The binder covered a mostly helical surface on a Mutator family transposase from Methylobacterium durans, where acidic side chains lay alongside several arginines and a hydrophobic patch.

Target sequence: MTPATRCSRTIEHLSALTTSDVAHRVVQALDELEDAYPDRSDRVIAMEDVLQTFVRSRAGKERKAPFARFVYVTINRRLSVVR

Starting antibody Fv: VH: DVQLQESGPSLVKPSQTLSLTCSVTGDSIDDKFWSWIRKFPGNRLEYMGYVFDEEIPFYNPSLKSRISITRDTSKNQYYLDLNSVTTEDTATYYCANLQEFYWGQGTLVTVSA VL: DIVLTQSPATLSVTPGNSVSLSCRASQSVYEYLHWYQQKSHESPRLLIKFASQSVSGIPSRFSGSGSGTDFTLSINSVETEDFGMYFCQQEKRLPYTFGGGTKLEIK

The predicted pose of the binder on its target:
């Protein structure tokens, strides 16, 4: 199981929780994803893969929900490094 | 132009709750991370936490369960509540959006009997 | 928590000379490191984002370099308005952390 697939499954699991630390755990999952790829190009590719998987997921399709908005903003922030 | 302005008391007694307001002008607070940072005497900065929407905060574990960060979209404001303060909570408090790099001017809060 | 260690604590310089300020992270923050200036009674001012990216409105004499754990802010030909506090901030891991700062002062 690739780091990107593991990250996407973690985010899916977190989408079903109602605990106050869900946002922190999403960030931790993204941190672990980036830690798996020392090279910036690989990190960007992996982050884009997680983004596209989330776009297609049930949680990601609820675009107005706070969880989905948080995940989109957070991933897009991580992708800002390639400017 | 986006501007952030802190408001609240400058003096709080030990054991009370420190409550601050950040007023944001020039942009909506939706879909952004709104943070509180404090600067202790001696120039040490501590990240306290953020709020993203009414249901998604992050709080620095160093503050345990004493902190709450909330927002009111209709007023375009967000808030800090820090419970059970001691003199060690004396600091200049800043509101900020660290992703767009907007900071308030800071407000000194002194905790003293 | 990721510790950011800035050195030197105080840097005295004659205007017109160039300086380098150091920020070292206790673990890699990749490029997620920002540099700020803060003068007395003012809001922090972003100088360099993501280790080396320029910021609109900031004089070109400010530049940043580094990645991972070692970062440098360079100021070519220091001007009198540059004196004040400088700090780095990491955005890799929550809680975000700040360096202890470098005070730039006139020699």
């Amino acid at each position: 199981m690739t780091p990107a697939t593991r990250c996407s499954r973690t985010i899916e699991h977190l989408s079903a929780l109602t605990t106050s630390d869900v946002a922190h755990r999403v960030v931790q999952a993204l941190d672990e994803l980036e830690d798996a790829y020392p090279d910036r190009s690989d990190r960007v590719i992996a982050m884009e893969d997680v983004l596209q998987t989330f776009v297609r997921s049930r949680a990601g399709k609820e675009r107005k929900a706070p969880f989905a908005r948080f995940v989109y903003v957070t991933i897009n922030r991580r992708l800002s490094v390639v400017r | 132009d986006v501007q952030l302005q802190e408001s609240g008391p400058s003096l709080v007694k030990p054991s009370q709750t420190l409550s601050l307001t950040c007023s944001v002008t020039g942009d909506s607070i939706d879909d952004k991370f709104w943070s509180w940072i404090r600067k202790f005497p001696g120039n040490r900065l501590e990240y306290m936490g953020y709020v993203f929407d009414e249901e998604i905060p992050f709080y620095n574990p160093s503050l345990k369960s004493r902190i709450s960060i909330t927002r009111d979209t209709s007023k375009n404001q967000y808030y800090l509540d820090l419970n059970s303060v001691t003199t060690e909570d004396t600091a200049t408090y800043y509101c900020a959006n660290l992703q767009e790099f907007y900071w308030g001017q800071g407000t000194l809060v002194t905790v003293s009997a | 928590d990721i510790v950011l260690t800035q050195s030197p604590a105080t840097l005295s310089v004659t205007p017109g000379n160039s300086v380098s300020l150091s920020c070292r992270a206790s673990q890699s923050v990749y490029e997620y490191l920002h540099w700020y200036q803060q003068k007395s009674h003012e809001s922090p001012r972003l100088l360099i984002k993501f280790a080396s990216q320029s910021v609109s409105g900031i004089p070109s004499r400010f530049s940043g370099s580094g990645s991972g754990t070692d970062f440098t802010l360079s100021i070519n030909s220091v001007e009198t308005e540059d004196f004040g506090m400088y700090f780095c901030q990491q955005e890799k891991r929550l809680p975000y952390t700040f360096g202890g700062g470098t005070k730039l002062e006139i020699k």

Heavy- and light-chain residues carry the prefixes H: and L: and are numbered sequentially along each chain; unprefixed residues are the target's. At the start, the heavy chain covered Pro66, Arg69, Phe70 and Val73, the light chain met Asp31, Glu34, Asp35, Arg43 and Val81, and both reached Arg77. All structures and changes in binding were computed, not measured.

## Design 1

L:Glu91Asp shortened a CDR-L3 residue that formed a salt bridge with Arg77. It underperformed the starting design in silico by a wide margin. Aspartate kept the bridge, but the backbone hydrogen bond from H:Gln99 to Arg77 disappeared. The shorter acid may have held the arginine in a position less suited to the heavy chain.

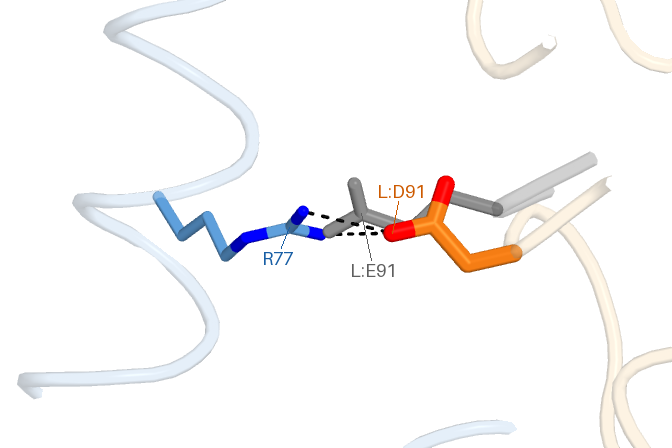
L:Glu91Asp beside Arg77, with the old side chain in gray, the new one in orange and target residues in blue. Here and below, any dashes link polar atoms that lie close in one sampled model; only those that persist from model to model count as bonds in the text.

## Design 2

L:Glu31Asp altered the CDR-L1 salt-bridge partner of Arg43. The mutant underperformed in silico. Aspartate lost the bridge and only grazed Val81, suggesting that the charge needed the reach of glutamate. The starting sequence remained the working design.

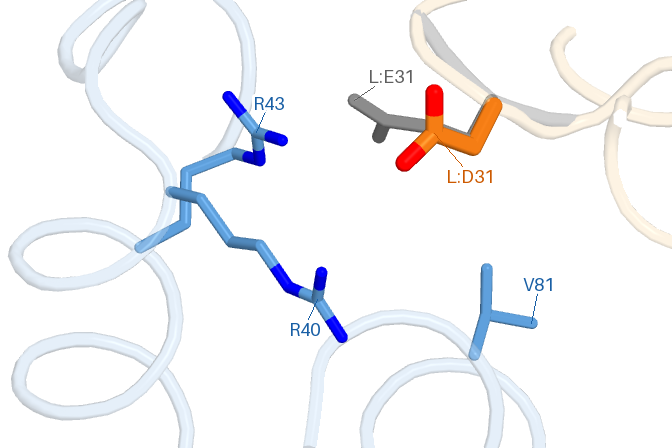
L:Glu31Asp with Arg40, Arg43 and Val81.

## Design 3

L:Leu94Phe enlarged a CDR-L3 residue in faint contact with His24 and Val27. Predicted binding was essentially unchanged, and leucine was retained. The ring found no stable partner, although H:Phe58 gained packing against Ala23, Val27 and Phe70 while H:Ile56 left Pro66.

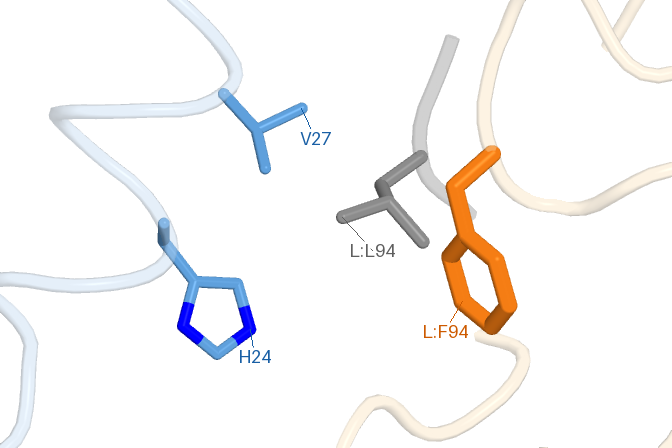
L:Leu94Phe with His24 and Val27.

## Design 4

L:Lys92Arg replaced a CDR-L3 lysine that bridged Asp31, Glu34 and Asp35 while lying near the similarly charged Arg78. This variant outperformed the starting sequence in silico and became the working design. Arginine gave up Glu34 but kept both aspartate bridges, and it also lay against Asp31 and hydrogen-bonded to its backbone. The broad guanidinium group, with several hydrogen-bond donors, probably suited this acidic helix. A new bridge between H:Glu54 and Arg69 may also have contributed.

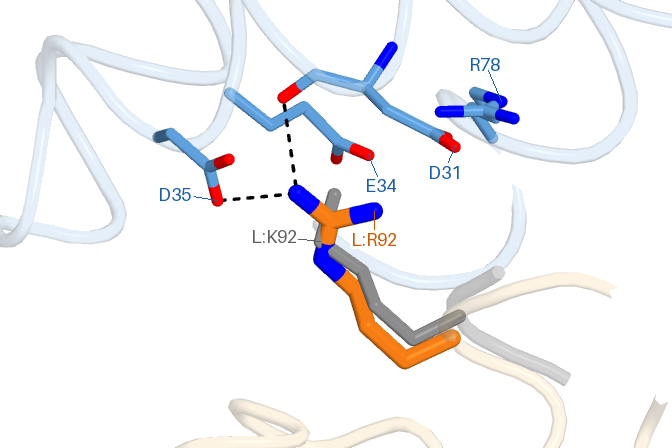
L:Lys92Arg with Asp31, Glu34, Asp35 and Arg78.

## Design 5

H:Leu98Phe introduced a ring in CDR-H3 where leucine had brushed Arg77. In silico, it underperformed the working design and was dropped. Its backbone hydrogen-bonded to Arg77, but H:Gln99 stopped packing there and H:Glu54 lost Pro66 and Arg69. The added bulk may have unsettled the heavy-chain loops.

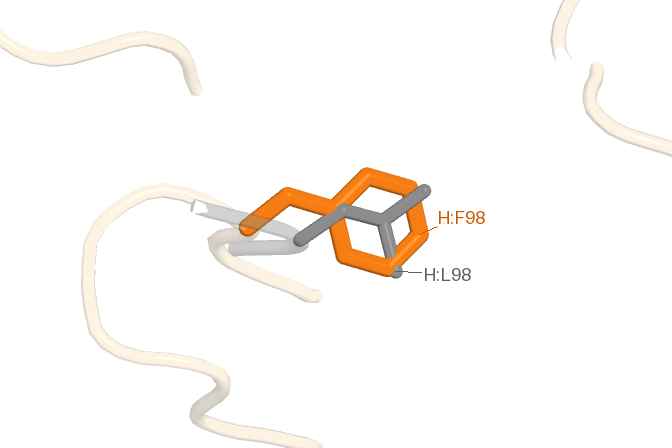
H:Leu98Phe, with no target residue near enough to be drawn.

## Design 6

L:Tyr30Phe removed the hydroxyl from a CDR-L1 residue that hydrogen-bonded to Asp35 and rested against Arg43. The mutation outperformed the working design in silico and was carried forward. Phenylalanine packed against both Glu34 and Arg43, and H:Ile56 regained Pro66. Freed of the hydrogen bond, the ring may have settled better on the aliphatic stems of these charged residues.

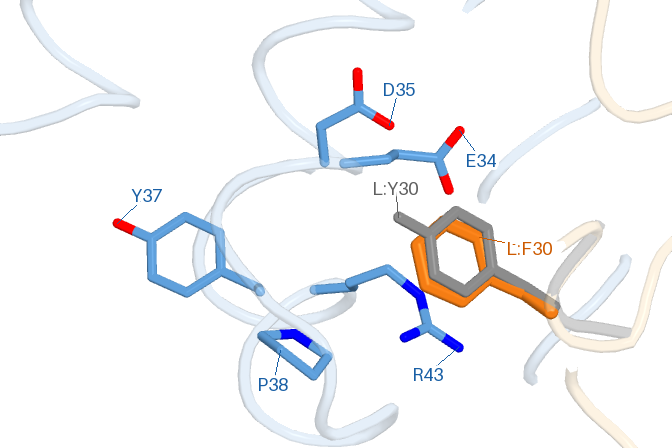
L:Tyr30Phe with Glu34, Asp35, Tyr37, Pro38 and Arg43.

## Design 7

L:Phe30Arg placed a positive charge where the ring had lain against Glu34 and Arg43. The result underperformed in silico, so phenylalanine stayed. Arginine formed salt bridges with Asp31, Glu34 and Asp35 but sat near Arg43 and Arg78, while L:Arg92 and L:Gln53 lost their hydrogen bonds to the target backbone. Repulsion and competition with L:Arg92 plausibly outweighed the new bridges.

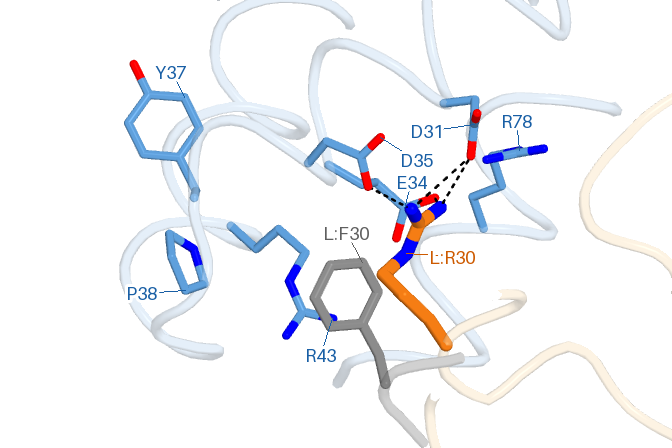
L:Phe30Arg with Asp31, Glu34, Asp35, Tyr37, Pro38, Arg43 and Arg78.

## Design 8

H:Phe52Tyr added a hydroxyl to the CDR-H2 ring that contacted Arg69, Phe70 and Val73. It matched the working design in silico and was not adopted. Tyrosine lost Arg69 but still covered Phe70 and Val73, so either ring appeared adequate for the hydrophobic patch.

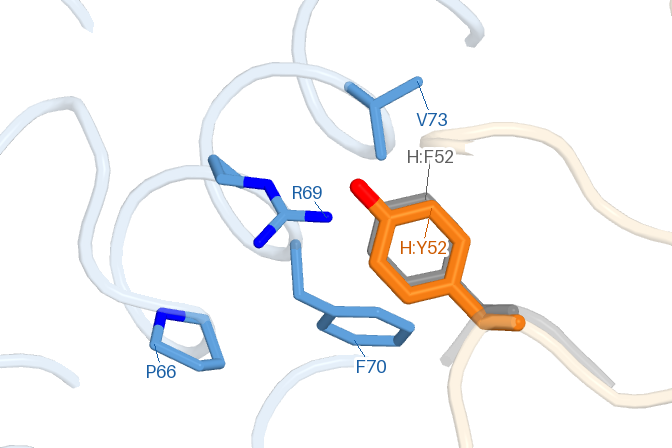
H:Phe52Tyr with Pro66, Arg69, Phe70 and Val73.

## Design 9

H:Phe101Tyr added a hydroxyl to a CDR-H3 residue that made only slight contact with Arg77. In silico, the mutant outperformed the working design, which it replaced. Tyrosine hydrogen-bonded to Arg77, L:Tyr32 bonded to the Arg78 backbone, and L:Phe50 reached Ser80. A polar group near the arginine may have helped; the same light-chain contacts had appeared in design 8 without net benefit.

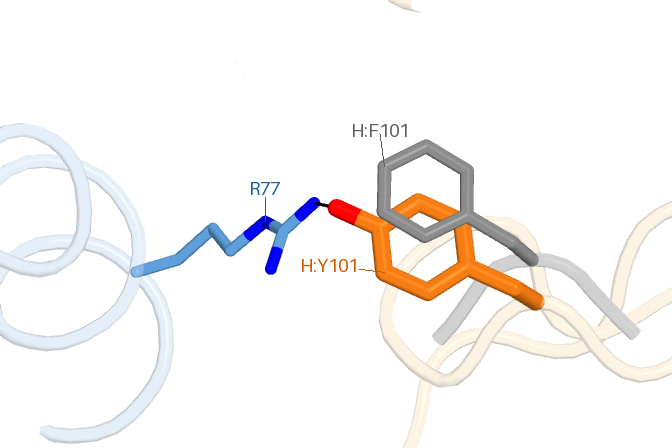
H:Phe101Tyr beside Arg77.

## Design 10

L:His34Phe exchanged a CDR-L1 residue at the fringe of Arg77. The computed outcome was neutral, and histidine was kept. Phenylalanine was equally marginal and no other contact changed, consistent with a minor role at the interface.

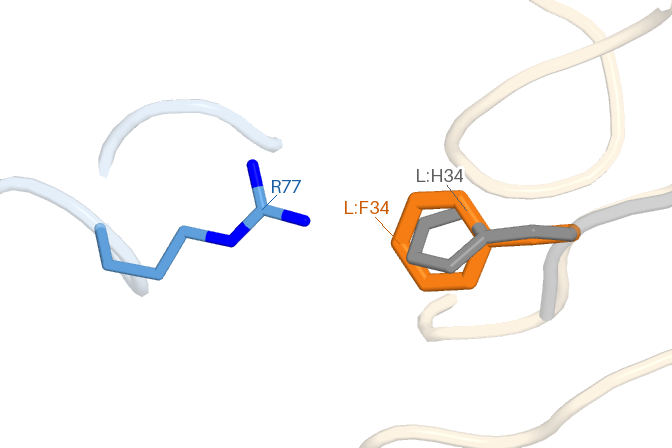
L:His34Phe beside Arg77.

## Design 11

H:Gln99Asn shortened a CDR-H3 residue that lay against Arg77 and hydrogen-bonded to it through the backbone. The two amides performed comparably in silico, and glutamine remained. Asparagine preserved both interactions and added a further hydrogen bond to Arg77, which perhaps did little more than replace a bond to water.

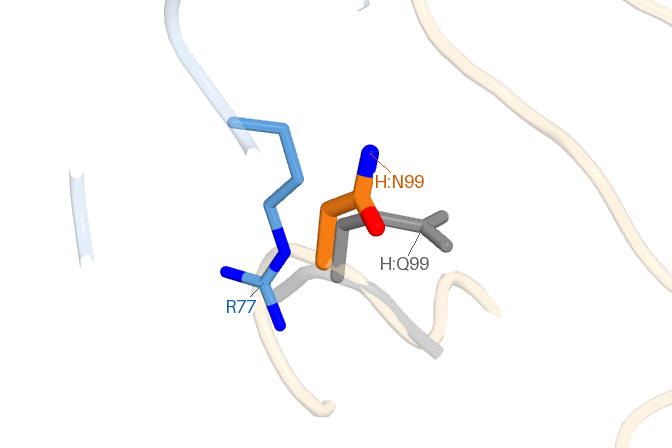
H:Gln99Asn beside Arg77.

## Design 12

H:Asp53Glu lengthened a CDR-H2 acid paired with Arg69. Modelled binding hardly moved, and the mutation was set aside. The salt bridge persisted, suggesting that Arg69 could accommodate either length.

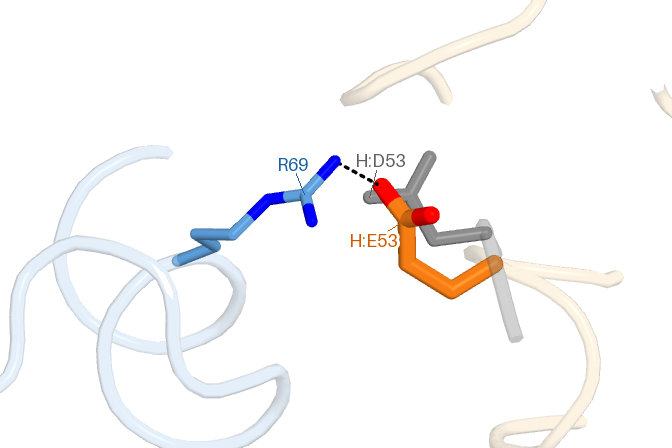
H:Asp53Glu beside Arg69.

## Design 13

H:Tyr101Glu substituted an acid for the tyrosine hydrogen-bonded to Arg77. It was on a par with the working design in silico, and tyrosine was retained. Glutamate made no lasting target contact and H:Gln99 lost its backbone bond to Arg77, while L:Tyr32 gained Val81 and L:Gln53 bonded to the Ser80 backbone. These contacts did not clearly explain the tie, but the tyrosine hydrogen bond appeared dispensable.

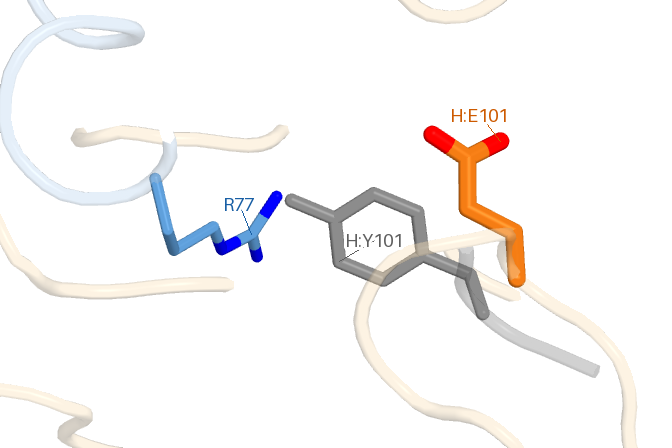
H:Tyr101Glu beside Arg77.

## Design 14

L:Glu31Tyr replaced the glutamate that bridged Arg43 and by now also touched Arg40 and Val81. The variant heavily underperformed in silico and was discarded. Tyrosine retained only Arg40, and the contacts of L:Tyr32 with the Arg78 backbone and L:Phe50 with Ser80 were lost. As with aspartate, losing the Arg43 bridge was a likely cause, here perhaps compounded by bulk.

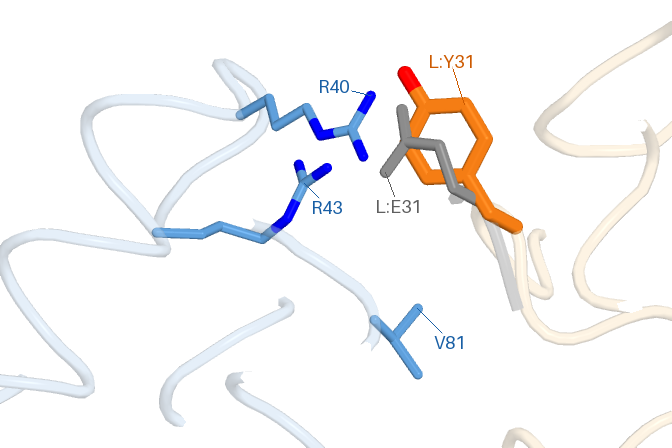
L:Glu31Tyr with Arg40, Arg43 and Val81.

## Design 15

L:Phe30Leu put an aliphatic side chain in place of the ring contacting Glu34 and Arg43. Leucine underperformed phenylalanine in silico and was not kept. It touched the same residues, so the contacts alone did not explain the difference; a flat ring may simply have fitted them more closely.

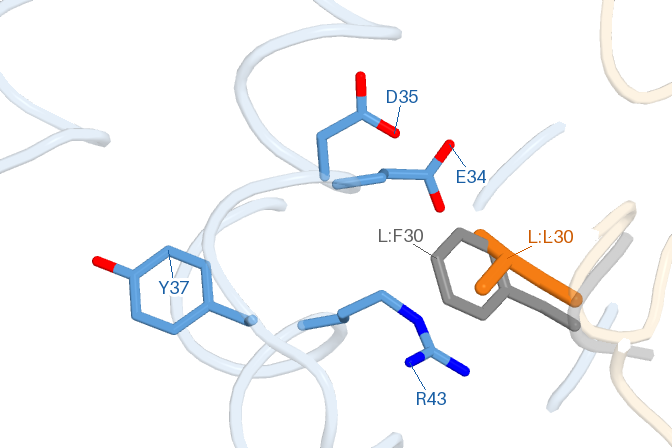
L:Phe30Leu with Glu34, Asp35, Tyr37 and Arg43.

## Final design and target preferences

The best design overall was design 9, combining L:Lys92Arg, L:Tyr30Phe and H:Phe101Tyr. It far outperformed the starting antibody in silico, and its interface was predicted with confidence.

Final sequence: VH: DVQLQESGPSLVKPSQTLSLTCSVTGDSIDDKFWSWIRKFPGNRLEYMGYVFDEEIPFYNPSLKSRISITRDTSKNQYYLDLNSVTTEDTATYYCANLQEYYWGQGTLVTVSA VL: DIVLTQSPATLSVTPGNSVSLSCRASQSVFEYLHWYQQKSHESPRLLIKFASQSVSGIPSRFSGSGSGTDFTLSINSVETEDFGMYFCQQERRLPYTFGGGTKLEIK

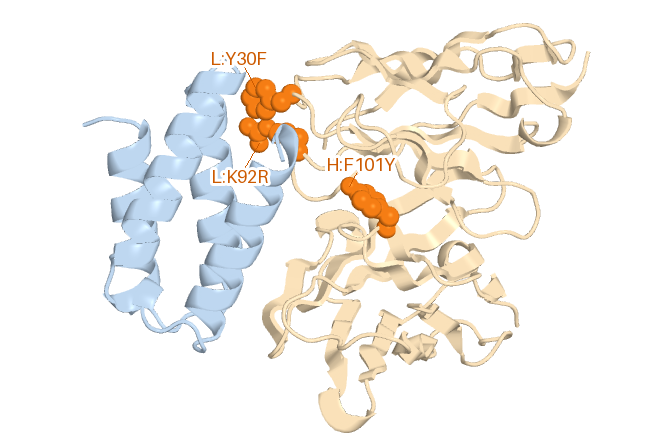
The final complex, with the target in pale blue, the binder in pale orange and side chains differing from the start as orange spheres.

The predictions favored precisely placed charges on the light chain: glutamate at L:91 for Arg77, glutamate at L:31 for Arg43, and arginine at L:92 for Asp31 and Asp35. At L:30, phenylalanine against Glu34 and Arg43 was preferred to tyrosine, leucine or arginine.

The heavy-chain positions tested were mostly more permissive. The model accepted either ring at H:52 over Phe70 and Val73, either acid at H:53 for Arg69, and either amide at H:99 beside Arg77. At H:101 it favored tyrosine over phenylalanine, with glutamate about as good as tyrosine. H:Phe33, L:Tyr32 and L:Phe50 supplied further aromatic packing but were not varied.

The predictions argued against shortening either light-chain glutamate, placing a ring at L:31 or H:98, and adding a positive charge at L:30 near the target's arginines.